A minibinder against a Nocardia PE domain-containing protein

The starting design, a 69-residue minibinder, laid two helices and the loop after them against a mostly helical face of its target, a PE domain-containing protein from Nocardia.

Target sequence: MAQKVTIDYGQADIAAFKQGALSGHIKFDPDVVDDMVRVYDDLIDGLQKEIKSIEKITNVNNFGGFPSTQQLAEGFGRKADEYATVLKQFVVGATQLQEAYLIAGGKIKDAEAKNAQLIRIAGEGNPAQ

Starting design: MSILKLLIKAFKLNMKYMSVEAAEFVYDIFKKYFKKFELFDDLFPDAEKELAEFKKIYKEYKNNKLKKQ

The predicted pose of the binder on its target:
């Protein structure tokens, strides 16, 4: 029996939230939705910067040479790909939440833009050729 | 700012505007994010402290909503 690594970033809960937004059960004032969504932009930026930092560190192979890599080199360096994978899935989850919030706030065109962003993130390296 | 602090900032701001039903969904989602960071406890030695802060924010949110009734 093969065991696959499946990260639960809350995709079922997010889907339930989106259903509530589409049905009108969950509604947000459009005037505050941008504030709610914008803080996820900061989170996504921080997650992506952390992903890049991890990938940079793992390529340099640093053991005890740099102050910022001490905590990475000992326990983190052997799990760098696993950690980066979790962070990448959180980027997907945060983008899905932004989409759901925009739907709940009636900002359907903005939600469609977030869905397009999500599809690009999930389907990286497969342009329409 | 650390990833855990960013999670708390996002959660706290969103709770400000939410109904109780929406807040339960978002709380459950963020709880899963914090539990994932426990798997990397050697990288986040303060993860338990930040999880406690997250739960405190939600408890205060629920208390405030009960007071408005």
């Amino acid at each position: 029996m093969a065991q696959k690594v499946t990260i639960d970033y809350g995709q079922a809960d997010i889907a339930a939230f989106k259903q509530g937004a589409l049905s009108g059960h969950i509604k947000f004032d459009p005037d505050v939705v941008d504030d709610m969504v914008r803080v996820y932009d900061d989170l996504i930026d921080g997650l992506q910067k952390e992903i890049k930092s991890i990938e940079k560190i793992t390529n340099v192979n640093n053991f005890g040479g740099f102050p910022s890599t001490q905590q990475l080199a000992e326990g983190f360096g052997r799990k760098a790909d696993e950690y980066a994978t979790v962070l990448k899935q959180f980027v997907v989850g945060a983008t899905q939440l932004q989409e759901a919030y925009l739907i709940a706030g009636g900002k359907i065109k903005d939600a469609e833009a977030k869905n397009a962003q999500l599809i690009r993130i999930a389907g990286e390296g497969n342009p329409a050729q | 700012m650390s990833i855990l602090k960013l999670l708390i900032k996002a959660f706290k701001l969103n709770m400000k505007y939410m109904s109780v039903e929406a807040a339960e969904f978002v709380y459950d989602i963020f709880k899963k994010y914090f539990k994932k960071f426990e798997l990397f406890d050697d990288l986040f030695p303060d993860a338990e402290k930040e999880l406690a802060e997250f739960k405190k924010i939600y408890k205060e949110y629920k208390n405030n909503k009960l007071k408005k009734q």

All structures, and the effect of every change, were computed rather than measured. Each variant was made from the best design so far, called the reference, and compared with it. Residues belong to the binder unless marked as the target's.

1. The first variant had lysine in place of Leu7, leucine in place of Lys9 and tyrosine in place of Phe30. The old residues touched target Leu43, Val39 and Tyr40 respectively, and Lys9 formed a salt bridge with target Asp42. Versus the reference, this was predicted to be a far weaker binder. No reliable pose emerged; a buried charge, a buried hydroxyl or the lost bridge could each have been responsible.

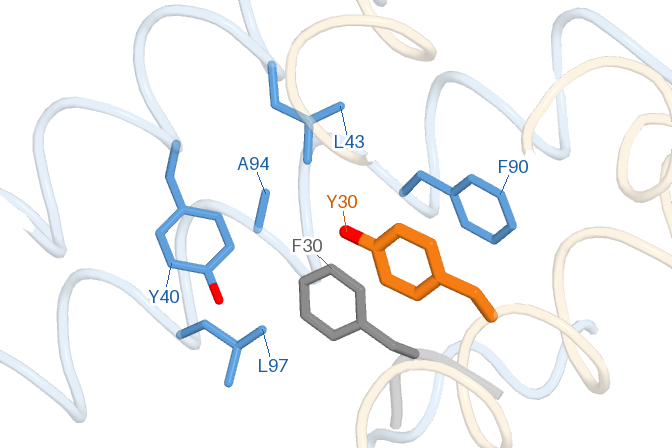
Tyrosine (orange) in place of Phe30 (gray), overlaid on the earlier pose, with target Tyr40, Leu43 and Phe90 (blue). The close-ups each come from a single predicted structure, whose polar contacts are dashed; only those that persist from model to model count as bonds in the text.

2. Methionine went in place of Glu21, which grazed target His25, and tyrosine in place of Lys36, which lay against target Val86 and Phe90. With these changes, the modelled binder held the target about as firmly. Met21 reached target Ile26, and Tyr36 added target Ile7 and a hydrogen bond to the target's Asp8 backbone. Losses elsewhere, including Asn14's hold on target Met36, may have offset these gains.

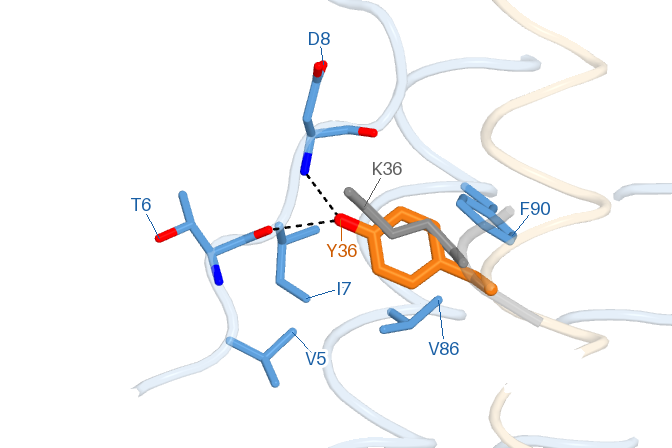
Tyrosine in place of Lys36, with target Ile7, Asp8, Val86 and Phe90.

3. Glutamate was put in place of Asn14, which nestled against target Met36, Tyr40 and Tyr101 and hydrogen-bonded to all three. When it was introduced, the predicted complex was weaker. Glu14 still bonded to both tyrosines but lost the bond to the target's Met36 backbone, plausibly because a carboxylate, unlike an amide, has no hydrogen to donate.

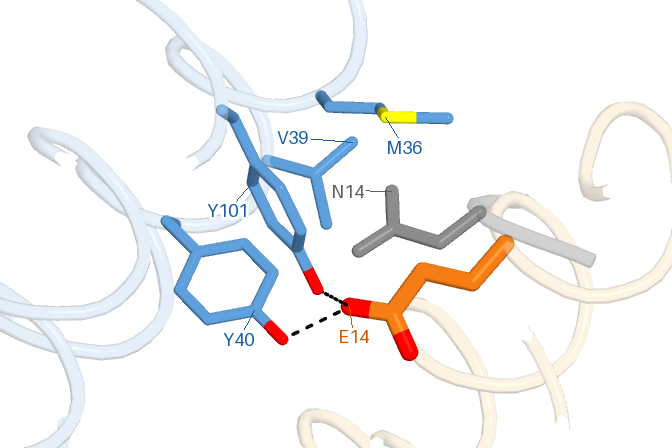
Glutamate in place of Asn14, with target Met36, Tyr40 and Tyr101.

4. This variant had threonine in place of Ala10, which sat against target Val39 and Tyr40. Once the change was made, the binder was expected to grip more tightly than the reference. Thr10 kept both contacts and reached target Leu43, suggesting that its small branched side chain filled spare room. The variant became the reference.

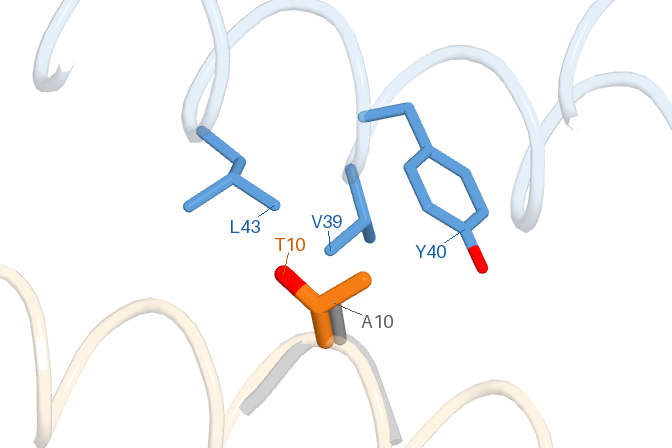
Threonine in place of Ala10, with target Val39, Tyr40 and Leu43.

5. Serine went in place of Leu7, which touched target Leu43, and histidine in place of Phe40, a loop residue resting on target Lys79, Glu82, Tyr83 and Val86. Versus the reference, the variant was computed to bind far more weakly. It could not be placed with confidence, perhaps because two hydrophobic contacts had become smaller and more polar.

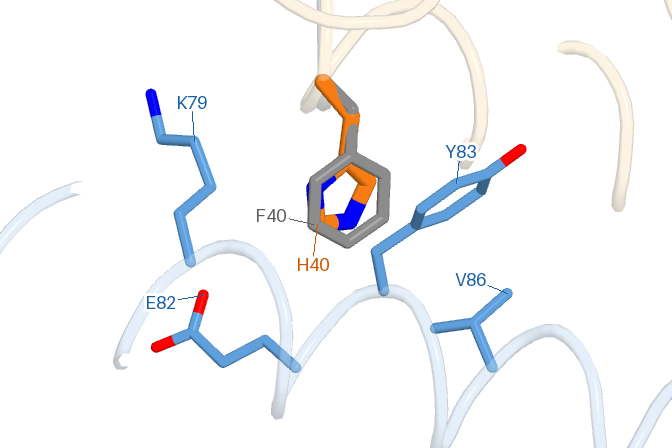
Histidine in place of Phe40, overlaid on the earlier pose, with target Lys79, Glu82, Tyr83 and Val86.

6. The changes were isoleucine in place of Leu6, lysine in place of Ala22 and phenylalanine in place of Tyr33. Leu6 only brushed the target, Ala22 met target Phe17 and Phe28, and Tyr33 touched target Phe90 and bonded to the target's Tyr9 backbone. With all three, the binder was predicted to hold far less firmly. Its pose was uncertain. A charge among aromatic rings and the missing hydroxyl were both plausible causes.

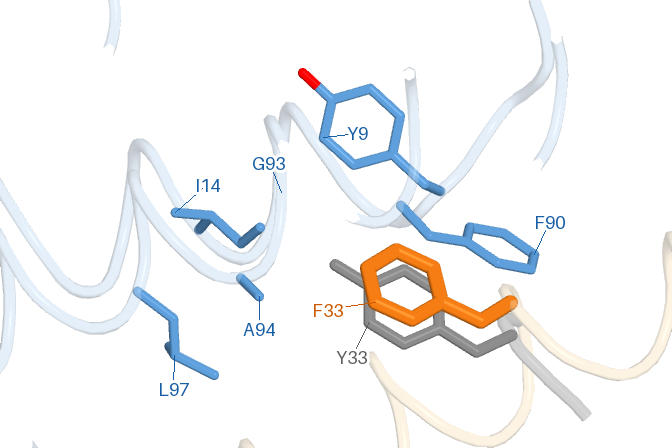
Phenylalanine in place of Tyr33, with target Tyr9 and Phe90.

7. Lysine was tried in place of Leu6, which skimmed target Asp42, Leu43 and Gly46. When it was introduced, the computed complex was about as tight as before. Lys6 formed a salt bridge with target Asp42, but such pairs at an interface's edge compete with water and may add little.

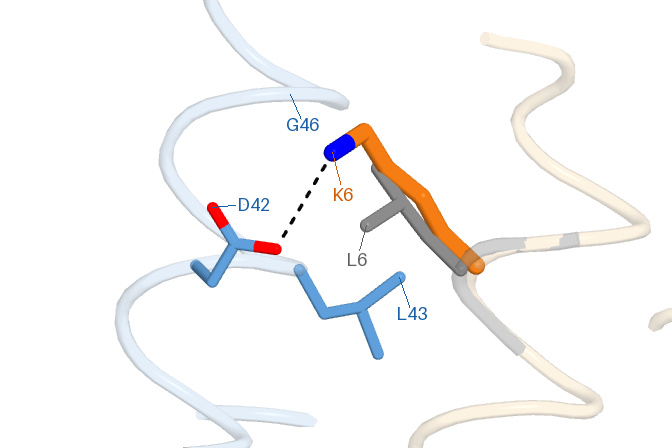
Lysine in place of Leu6, with target Asp42, Leu43 and Gly46.

8. Phenylalanine went in place of Thr10, which fitted among target Val39, Tyr40 and Leu43. Once this change was made, the expected grip was far looser than the reference's. No dependable pose remained, probably because the ring exceeded the space that alanine and threonine had occupied.

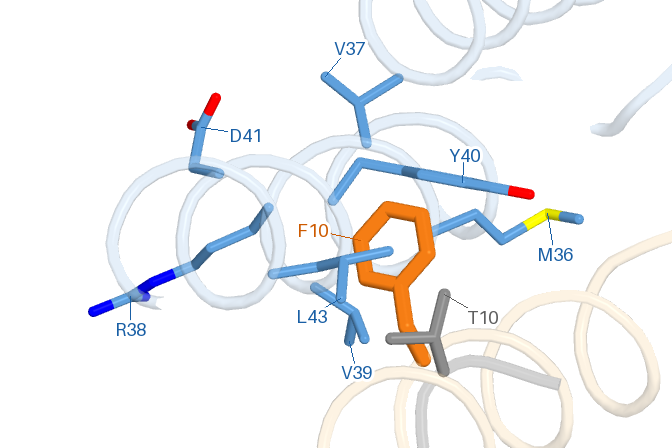
Phenylalanine in place of Thr10, overlaid on the earlier pose, with target Val39, Tyr40 and Leu43.

9. The second helix took isoleucine in place of Phe25, which covered target Ala16, Phe17 and Ile26, and asparagine in place of Val26, which touched target Tyr101. Versus the reference, this was predicted to be about an equally good binder. Ile25 kept only target Phe17, while Asn26 hydrogen-bonded to target Tyr101 and Asn14 ceased to. Gains and losses may have balanced.

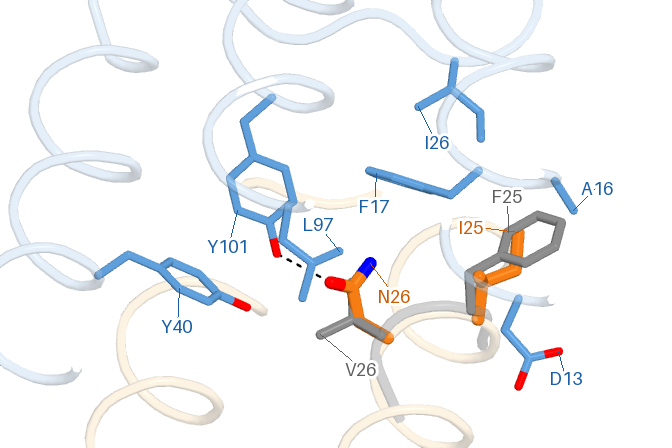
Isoleucine in place of Phe25 and asparagine in place of Val26, with target Ala16, Phe17, Ile26 and Tyr101.

10. This variant had glutamate in place of Asn14, which bonded to target Tyr40 and Tyr101, and glutamine in place of Tyr33, which lay against target Tyr9 and Phe90. With both, the modelled binder held the target more firmly, and it became the reference. Glu14 kept both bonds and touched target Met36; Gln33 preserved the bond to the target's Tyr9 backbone. Glutamate alone had hurt in variant 3, before Thr10 was present, so context may have mattered. The contacts did not clearly explain the gain.

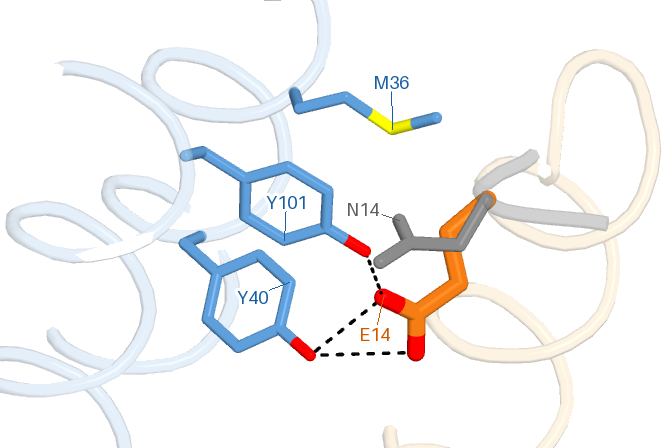
Glutamate in place of Asn14, with target Met36, Tyr40 and Tyr101.

11. Phenylalanine went in place of Leu7, now against target Phe90, and tryptophan in place of Phe40, still on target Lys79, Glu82, Tyr83 and Val86. When they were introduced, the predicted complex was far weaker. The binder found no convincing position, and either larger side chain may have crowded the interface.

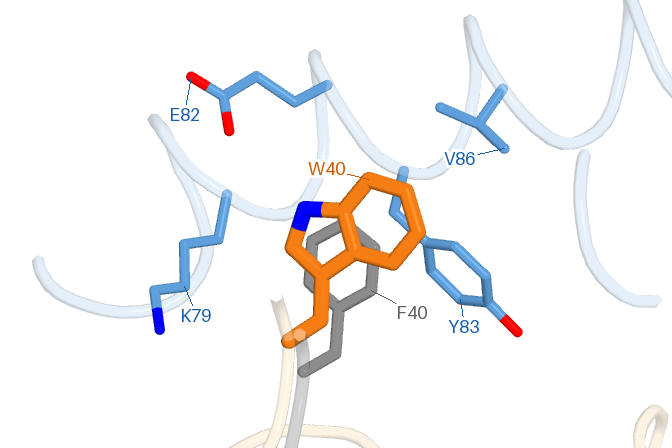
Tryptophan in place of Phe40, with target Lys79, Glu82, Tyr83 and Val86.

12. The first helix took tyrosine in place of Thr10, which touched target Val39, Tyr40 and Leu43, and isoleucine in place of Glu14, which bonded to target Tyr40 and Tyr101. Once these changes were made, the binder was expected to grip far more loosely. No reliable pose emerged. A ring at position 10 probably clashed, as in variant 8, and isoleucine could not supply the hydrogen bonds.

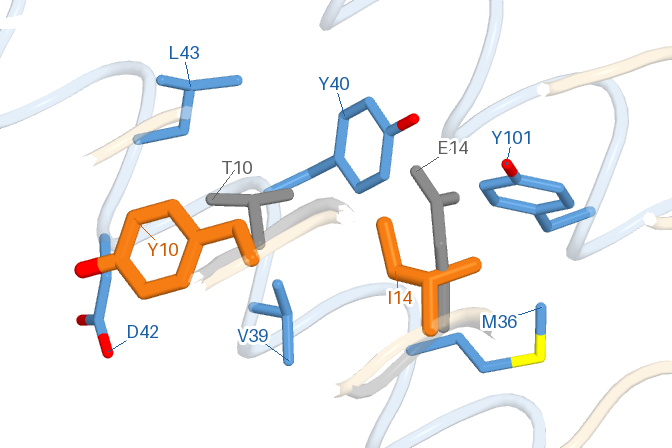
Tyrosine in place of Thr10 and isoleucine in place of Glu14, with target Val39, Tyr40, Leu43 and Tyr101.

13. The changes were asparagine in place of Asp28, tryptophan in place of Gln33 and phenylalanine in place of the binder's Leu43. Asp28 sat near the like-charged target Asp13, Gln33 met target Tyr9 and Phe90, and Leu43 touched target Tyr83. Versus the reference, this was predicted to be the stronger binder, and all three changes were carried forward. Trp33 kept the backbone bond and spread across target Tyr9, Phe90, Gly93, Ala94 and Leu97, while Phe43 added target Ile54, Phe76 and Ala80. Broader hydrophobic packing and relief of charge repulsion could both have helped.

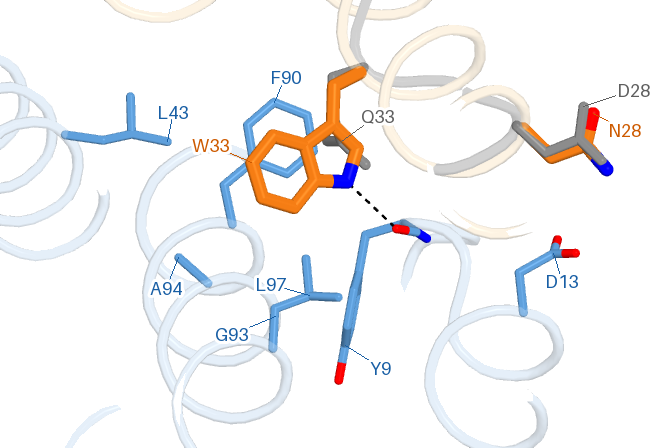
Tryptophan in place of Gln33 and asparagine in place of Asp28, with target Tyr9, Asp13, Phe90 and Leu97.

14. Valine went in place of Ile3, which touched target Gly46 and Leu47, and leucine in place of Ile29, which touched target Asp13, Ile14 and Leu97. With these, the modelled binder held the target less firmly. Val3 lost target Gly46, and Leu29 traded target Asp13 for target Gly10, suggesting that shape mattered at one or both sites.

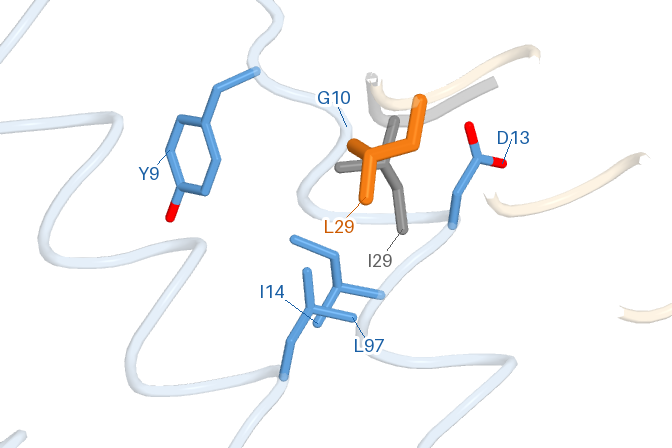
Leucine in place of Ile29, with target Gly10, Asp13, Ile14 and Leu97.

15. Tyrosine was put in place of both Val26, then against target Phe17, and Phe40, on the patch around target Tyr83. When the pair was introduced, the computed complex was far weaker. Yet Tyr26 gained a hydrogen bond to target Tyr101, and Tyr40 kept all the old ring's partners. Glu14, Ser19 and Glu21 lost some packing, but the contacts did not explain so large a drop.

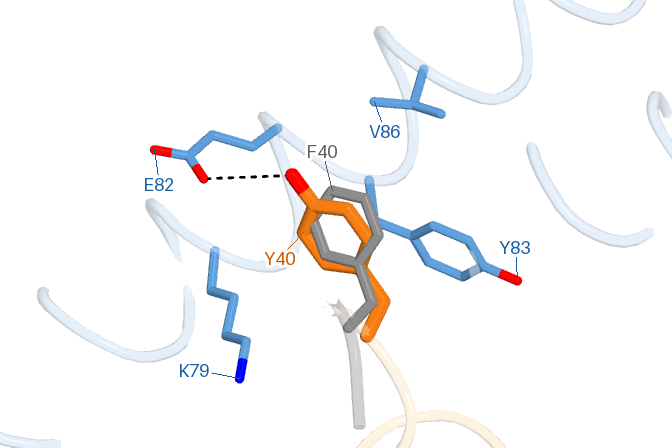
Tyrosine in place of Phe40, with target Lys79, Glu82, Tyr83 and Val86.

16. The loops took lysine in place of Met18, which leaned on target Phe28, and asparagine in place of Asp41, which had no lasting target contact. Once these changes were made, the expected grip was far looser than the reference's. Lys18 met target Tyr101 instead. A charge in this aromatic patch was the likelier cause, though it was not tested alone.

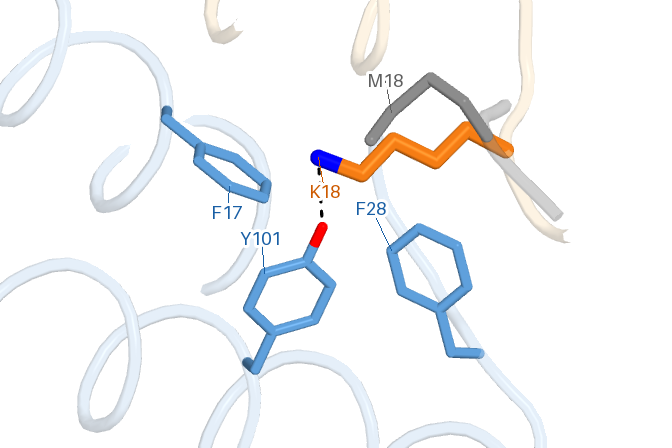
Lysine in place of Met18, with target Phe17, Phe28 and Tyr101.

17. Isoleucine went in place of Phe25, which covered target Asp13, Ala16, Phe17 and Ile26, and glutamine in place of Trp33, which spanned target Tyr9 and the helix bearing target Phe90. Versus the reference, this was predicted to be the weaker binder. Ile25 lost target Ala16 and Ile26; Gln33 kept the backbone bond but lost target Gly93, Ala94 and Leu97. Since variant 9 had tolerated Ile25, losing tryptophan probably mattered more.

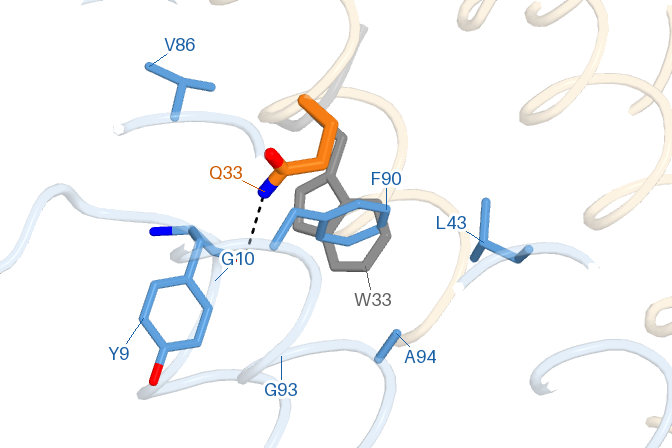
Glutamine in place of Trp33, with target Tyr9, Phe90, Gly93 and Ala94.

18. This variant had tyrosine in place of Glu14, which touched target Met36 and bonded to target Tyr40 and Tyr101, and histidine in place of Asn28, which grazed target Asp13. With both, the modelled binder held the target far less firmly. Tyr14 only rested against target Tyr101, and His28 made no consistent contact. The lost hydrogen bonds seemed the likeliest cause.

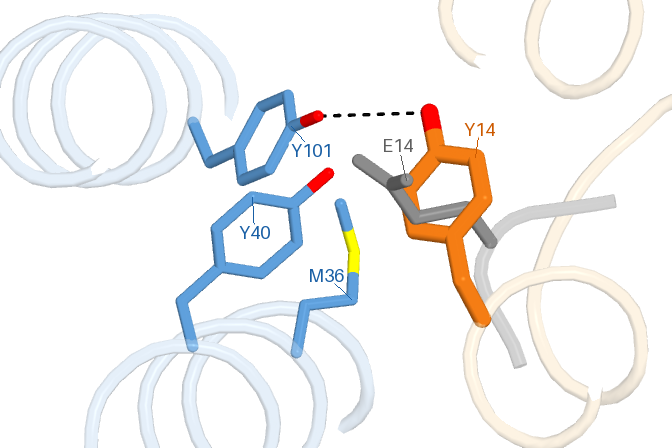
Tyrosine in place of Glu14, with target Met36, Tyr40 and Tyr101.

19. Phenylalanine went in place of Ile3, which touched target Gly46 and Leu47, and arginine in place of Lys36, which touched target Ile7 and Phe90. When they were introduced, the predicted complex was weaker. Arg36 kept the same partners, whereas Phe3 left target Gly46 and reached target Leu43 and Phe90, possibly disturbing how the first helix sat.

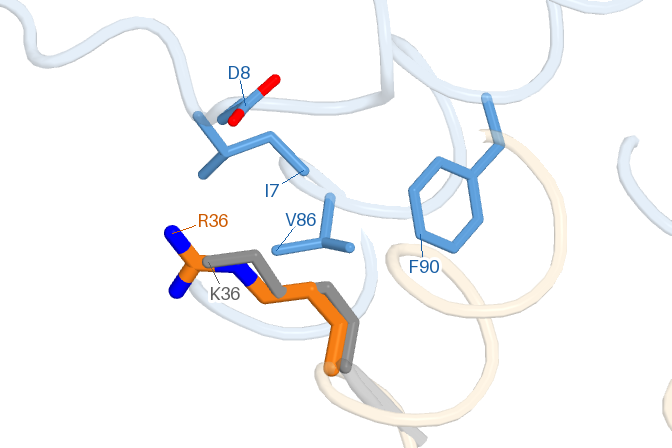
Arginine in place of Lys36, with target Ile7, Asp8, Val86 and Phe90.

The best design was variant 13, predicted to bind far better than the start. Its new residues were Thr10, Glu14, Asn28, Trp33 and Phe43.

Final design: MSILKLLIKTFKLEMKYMSVEAAEFVYNIFKKWFKKFELFDDFFPDAEKELAEFKKIYKEYKNNKLKKQ

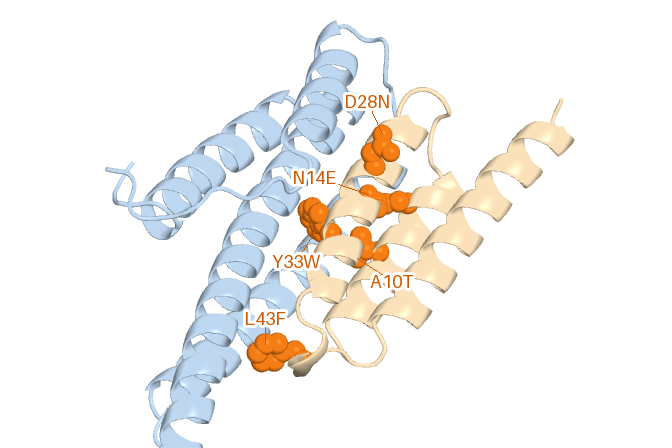
The final complex, with the target pale blue, the binder pale orange and side chains that differ from the start as orange spheres.

Overall, the predictions favored a closely fitted hydrophobic face with a few polar anchors. On the first helix, that meant isoleucine at 3, leucine at 7, a small residue such as threonine at 10, and a side chain at 14 that hydrogen-bonded to target Tyr40 and Tyr101. On the second, they favored isoleucine at 29 and tryptophan at 33, which bonded to the target's Tyr9 backbone while packing broadly. The tryptophan arrived together with a neutral residue at 28 and phenylalanine at 43, so their shares remained unresolved. Phenylalanines at 37, 40, 43 and 44 gathered around target Tyr83.

The predictions disfavored aromatic rings at 10. On the less direct evidence of combined changes, they also disfavored lysine at the hydrophobic positions 7, 18 and 22, isoleucine or tyrosine at 14, and every replacement tried for Leu7 or Phe40. An extra salt bridge or hydrogen bond at the rim brought no clear predicted gain.